User: Here is a nanobody designed against a DUF2188 domain-containing protein from Bacteroidota.

Target: MPWYNGDYPPSYKNQPKYLRDKATEIANEVLKTTGNEGEAIATGLKQARKHFEHHPEEIPKNEK

Starting design: EVQLVESGGGLVQPGGSLTLSCAASGSISGFNIMAWYRQAPGKKRELVAGILFEVIPKYMDSVKGRFTISRDNAKNSVYLQMNSLRAEDTAVYYCAAGNSFSVLDEEAYDYWGQGTLVTVSS

The predicted pose of the binder on its target:
Amino acid sequence: MPWYNGDYPPSYKNQPKYLRDKATEIANEVLKTTGNEGEAIATGLKQARKHFEHHPEEIPKNEK
Amino acid sequence: EVQLVESGGGLVQPGGSLTLSCAASGSISGFNIMAWYRQAPGKKRELVAGILFEVIPKYMDSVKGRFTISRDNAKNSVYLQMNSLRAEDTAVYYCAAGNSFSVLDEEAYDYWGQGTLVTVSS
């Protein structure tokens, strides 16, 4: 089931907001593509981390 | 600026196979989505197969089990293996790429090739 309107997979609960938001965005697209929630959750977080590793300027400075 | 060039189209009999190639003029490693679209005469262009990142393919139902999309970042290339071809597969095939994650959304693709013609006929 996709995660909209500020929702996110429960396993992302303790991630920083900027990372959780990106991971949820990616997870929704993977879920739409594959229909596999577990794959979507795992891929979303992995690819979000990779995104910010390559784009550190997009990380908010001490924002909540 | 990245340019995409398709090749491998041609005339083939029903039941035959073709491999389409899409060569990029630069690195494709930064593209999150890549796809093959096709357009038959008088029809709208439609997604045939897309690939999200390097590993998550999606196919239209009529080509599942017959077509395989693959991506080789080292060769800056995307491929479409087409098996068990049917007359209905006749179309111009386009390679497309984008930076978003919306693999199913045609508007998410920013770069398009010029197309390669596939004709499936007796």

How does the nanobody sit on the target?

Expert: Its CDR2 and CDR3 loops rest on a helical surface. In CDR2, L52 lies against target V30, F53 against target I26, T43 and Q47, I56 against target V30 and T33, and K58 against target T33. In CDR3, F101 covers target K22, E25, I26 and E29, and V103 meets target T33. Numbering is sequential along each chain, with no antibody scheme.

All structures and changes in binding here are predictions, not measurements. Each trial is compared with the best design so far, called the template.

User: What's the binding verdict on F101Y in CDR3?

Expert: Unfavorable: weaker binding is predicted. The phenylalanine ring lies on target I26 and the charged K22, E25 and E29, whose carbon stems can also offer nonpolar surface. Tyrosine adds only a hydroxyl, but the variant has no reliable pose, so the cause is unclear. The template keeps F101.

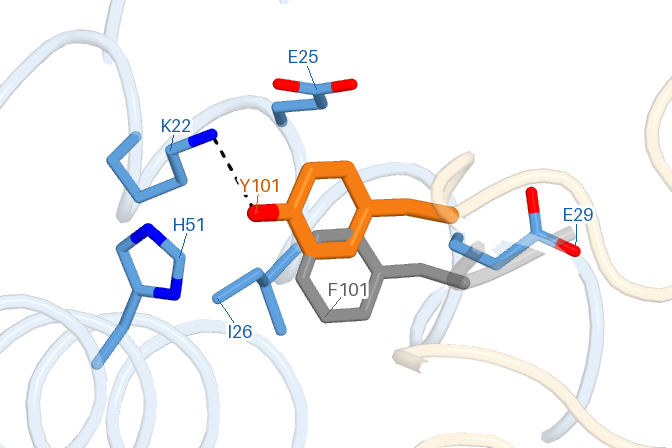
F101Y with target K22, E25, I26, E29 and H51, showing the old side chain in gray, the new one in orange and target residues in blue. Here and below, any dashes link polar atoms that lie close in one sampled model; the text counts only contacts that most of the models share.

User: Is binding preserved, improved, or reduced following S102R, next along the loop?

Expert: Preserved, by prediction. Serine only grazes target E29, while arginine rests against it. Opposite charges might be expected to help, but the added contact brings no clear gain, and S102 stays.

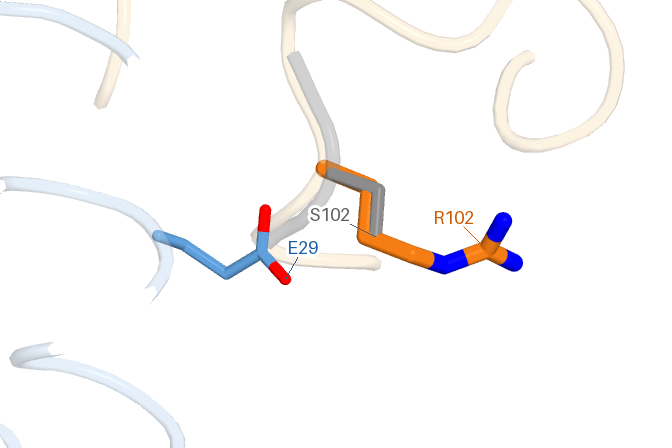
S102R beside target E29.

User: How would you characterise the impact of F101K on the bound state?

Expert: The modelled bound state is destabilised. Lysine could in principle pair with target E25 or E29, but the variant cannot be placed with confidence. A flexible, charged chain is probably a poor replacement for a ring covering target I26.

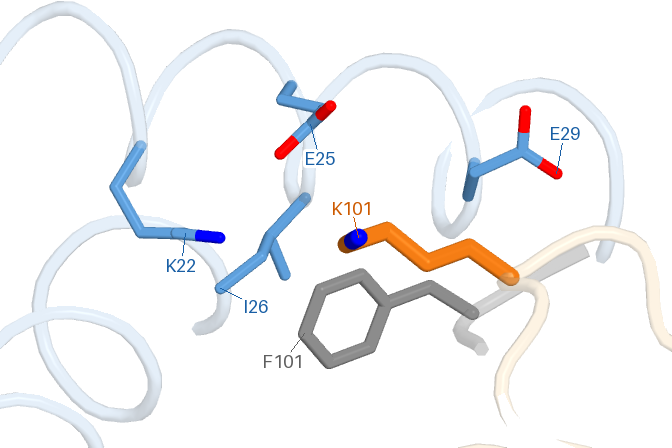
F101K with target K22, E25, I26 and E29.

User: Is L52R in CDR2 harmful or helpful?

Expert: Harmful, the prediction suggests. Leucine makes a hydrophobic contact with target V30, and with arginine no dependable pose emerges. A long, charged side chain plausibly fits badly against that nonpolar spot. The starting design remains the template.

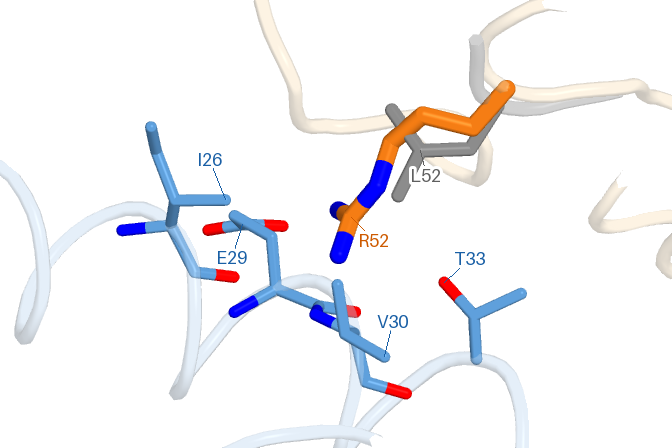
L52R laid onto the template's pose, with target I26, E29, V30 and T33.

User: What's the verdict on V55T, also in CDR2?

Expert: Very favorable: much stronger predicted binding. Neither valine nor threonine keeps a steady contact with the target, so contacts don't explain the gain. Exchanging a methyl for a hydroxyl may suit solvent exposure or the loop's shape. T55 joins the template.

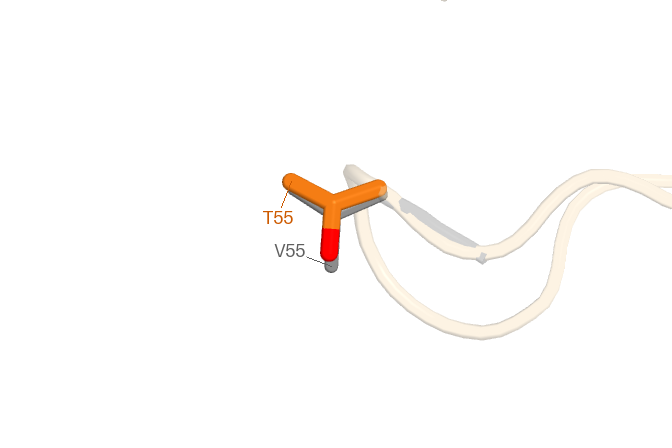
V55T, with no target residue close enough to be drawn.

User: Does F101I preserve, improve, or reduce binding?

Expert: It reduces predicted binding. Isoleucine still meets target E25, I26 and E29, but loses the ring's contact with target K22. Being hydrophobic seems insufficient here without the reach of a ring.

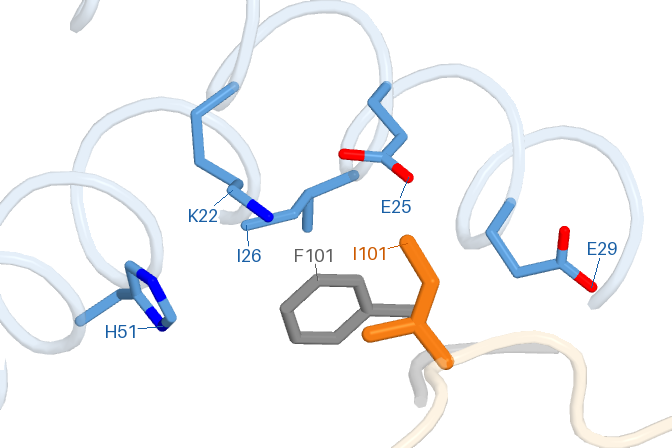
F101I among target K22, E25, I26, E29 and H51.

User: How does F101L affect the bound state?

Expert: It is predicted to destabilise it. Leucine likewise keeps target E25, I26 and E29 and gives up K22. Since it branches farther from the backbone than isoleucine, the shared problem is more likely the missing ring than the branch point.

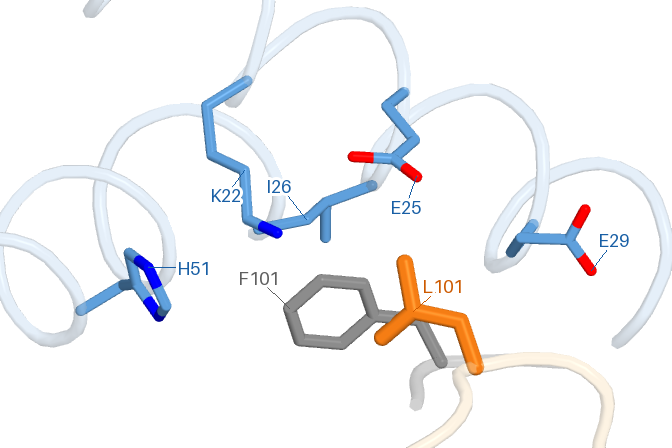
F101L with target K22, E25, I26, E29 and H51.

User: Is S102M harmful or helpful?

Expert: Harmful, as modelled. Methionine lies against target E29, which serine merely brushes. A greasy side chain may be a poor neighbor for a carboxylate that a hydroxyl could hydrogen-bond to. The template keeps S102.

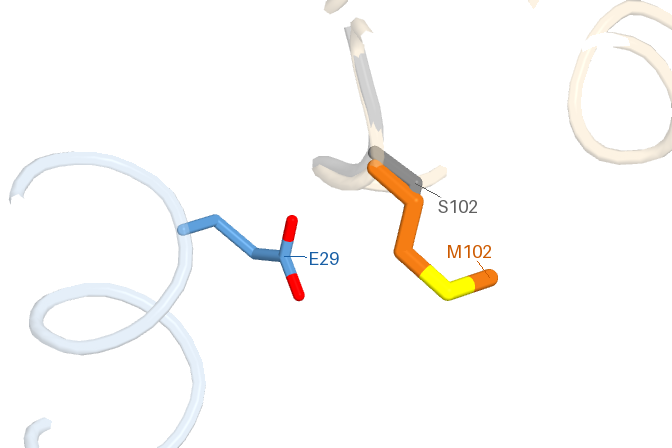
S102M beside target E29.

User: What's the binding verdict on F101Y, now on the template carrying T55?

Expert: Favorable: stronger binding is predicted, and Y101 is carried forward. Tyrosine covers target K22, E25, I26 and E29, just as phenylalanine does. Its hydroxyl may suit the charged surroundings, though no new contact shows that. The same substitution fares worse alongside V55, so its value appears to depend on the rest of the binder.

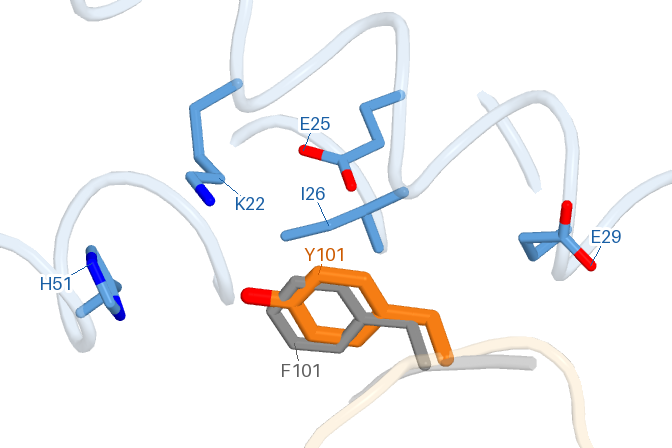
F101Y with target K22, E25, I26, E29 and H51.

User: Is binding preserved, improved, or reduced following L52W?

Expert: Greatly reduced, by prediction. Tryptophan keeps target V30 and extends to target T33 and T34. Binder I56 gains target E39 and T43, and binder K58 recovers a contact with target T33 that the current template lacks, while binder V103 loses its own. The bulky ring may shift the binder into a poorer fit despite the extra contacts.

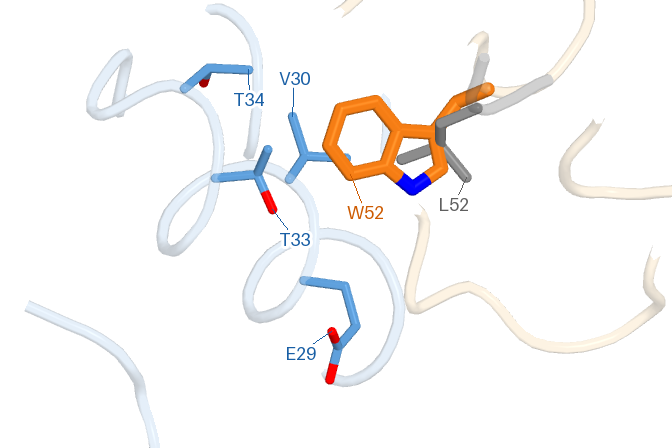
L52W with target E29, V30, T33 and T34.

User: How would you characterise the impact of L52K on the bound state?

Expert: The modelled complex is strongly destabilised. Leucine sits on target V30, whereas the lysine variant has no trustworthy placement. As with arginine, putting a charge against a hydrophobic residue is a likely cost. L52 stays.

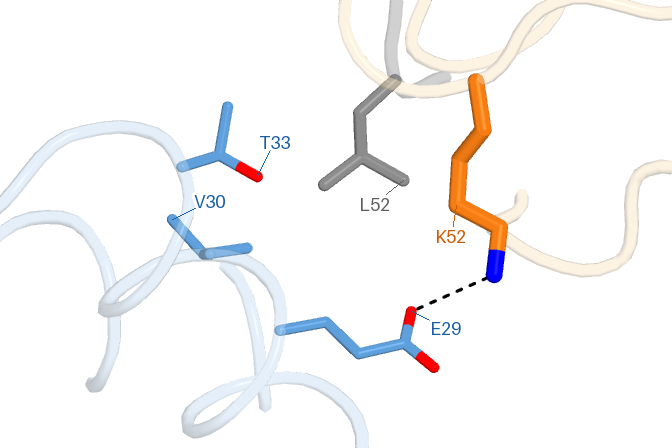
L52K with target E29, V30 and T33.

User: Is Y101P harmful or helpful?

Expert: Very harmful, going by the prediction. Proline retains target E29 but loses K22, E25 and I26. It is too compact to span the patch, and it may also constrain the CDR3 backbone unfavorably.

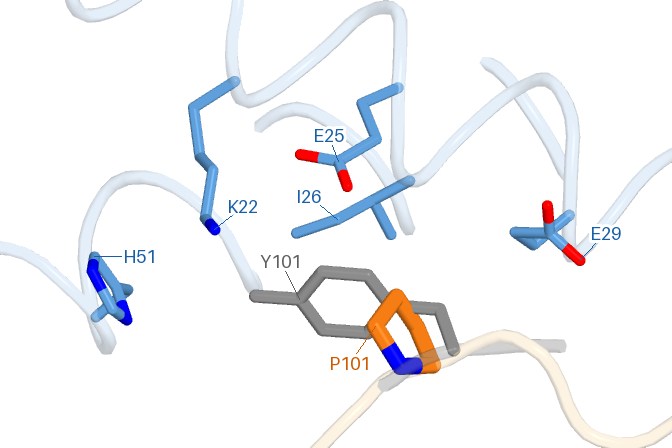
Y101P with target K22, E25, I26, E29 and H51.

User: And the verdict on Y101V?

Expert: Very unfavorable: much weaker binding is expected. Of tyrosine's partners, valine reaches only target E29. Binder K58 picks up target T33, but that doesn't compensate. Valine lacks proline's backbone ring, so lost coverage is the simpler explanation for both.

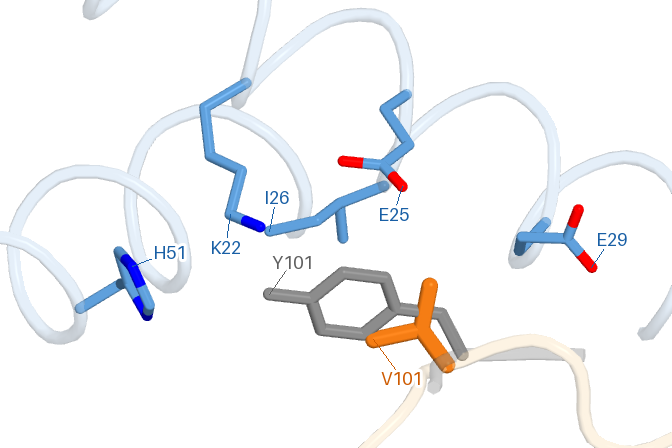
Y101V among target K22, E25, I26, E29 and H51.

User: Does P57T in CDR2 preserve, improve, or reduce binding?

Expert: It improves predicted binding, and T57 enters the template. Proline has no lasting contact with the target, and threonine only skims target T33. Its neighbors gain more: binder I56 adds target T43, and binder K58 settles against target T33. Removing proline may free the backbone to bring them closer.

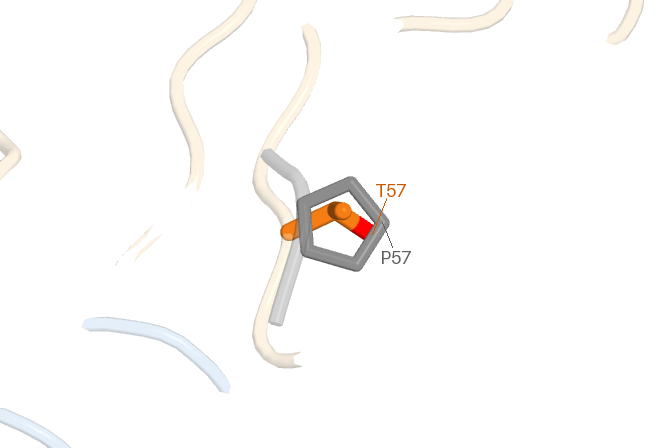
P57T, with no target residue near enough to be drawn.

User: What does V103L in CDR3 do to the bound state?

Expert: The modelled bound state is about as stable as before. Valine rests on target T33, whereas leucine lightly touches target E29 and T33, and binder K58 loses its contact with that threonine. The looser contacts carry no evident cost, but there is no gain either, so V103 stays.

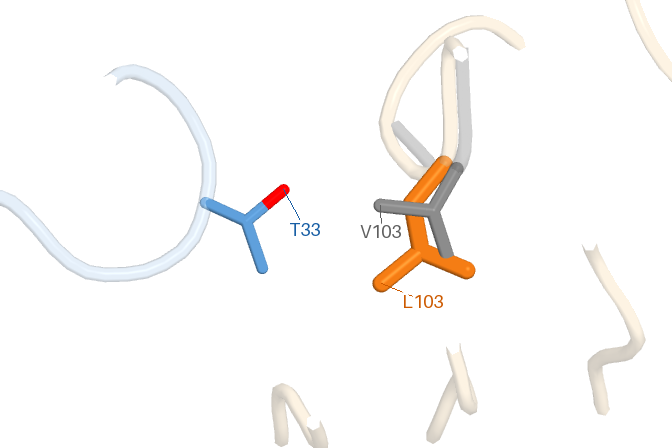
V103L beside target T33.

User: Is Y101Q harmful or helpful?

Expert: Very harmful, as computed. Glutamine holds target I26 and E29 but loses K22 and E25. Its amide can form hydrogen bonds, yet it apparently cannot replace a broad, rigid aromatic face.

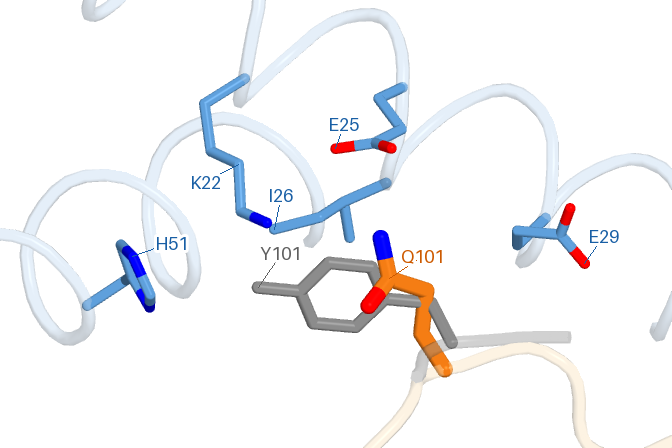
Y101Q with target K22, E25, I26, E29 and H51.

User: What's the binding verdict on I56Y in CDR2?

Expert: Unfavorable: weaker predicted binding. Isoleucine sits against target V30, T33 and T43. Tyrosine keeps V30 and T43, hydrogen-bonds to the latter and reaches target T34 and E39. However, both it and binder K58 lose target T33. That loss, or the difficulty of fitting a larger side chain, may outweigh the additions. The template keeps I56.

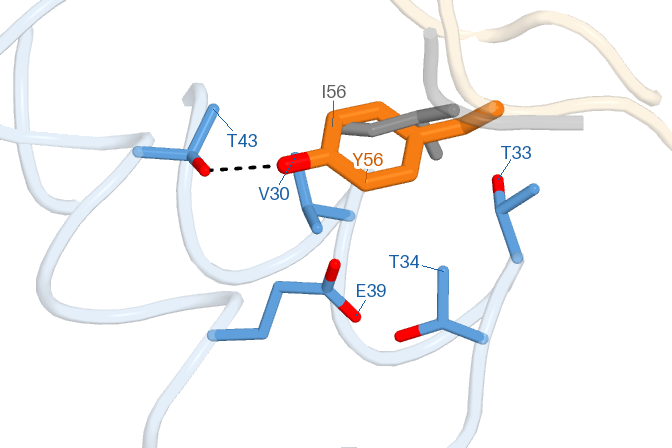
I56Y with target V30, T33, T34, E39 and T43.

User: Which design comes out best overall?

Expert: The one carrying V55T, P57T and F101Y: EVQLVESGGGLVQPGGSLTLSCAASGSISGFNIMAWYRQAPGKKRELVAGILFETITKYMDSVKGRFTISRDNAKNSVYLQMNSLRAEDTAVYYCAAGNSYSVLDEEAYDYWGQGTLVTVSS

It is predicted to bind far better than the start, and its interface is modelled with confidence. The starting contacts are all present, with Y101 in place of F101. In addition, binder I56 reaches target T43, and binder S102 hydrogen-bonds to target E29.

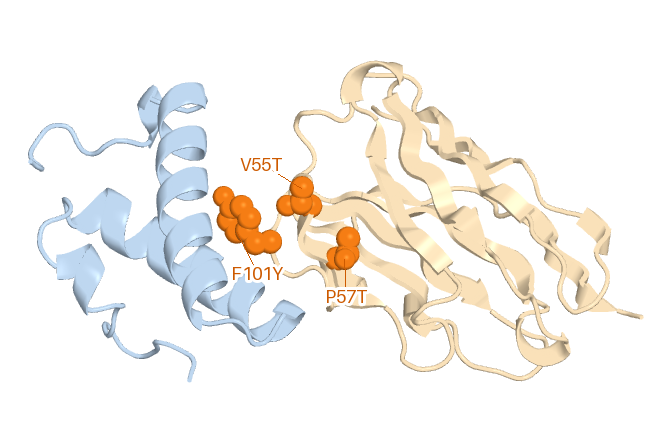
The whole final complex, with the target in pale blue, the binder in pale orange and the side chains that differ from the start as orange spheres.

User: So what does this target want from a binder?

Expert: The predictions favor an aromatic ring at binder position 101, spanning target K22, E25, I26 and E29. Tyrosine leads once T55 is present, and every nonaromatic replacement tried does worse. Beside it, serine at 102 suits target E29, while arginine adds nothing clear and methionine sets the design back. Position 103, by target T33, accepts valine or leucine.

In CDR2, they favor medium-sized aliphatic side chains around target V30, namely L52 and I56. Avoid positive charge or tryptophan at 52 and tyrosine at 56, even though those larger rings touch more of the target. Binder F53 covers target I26, T43 and Q47, and binder K58 meets target T33, but no trial tests alternatives to either.

The predictions also favor threonine at binder positions 55 and 57. These have little or no contact with the target, and may matter through how they position the rest of the loop.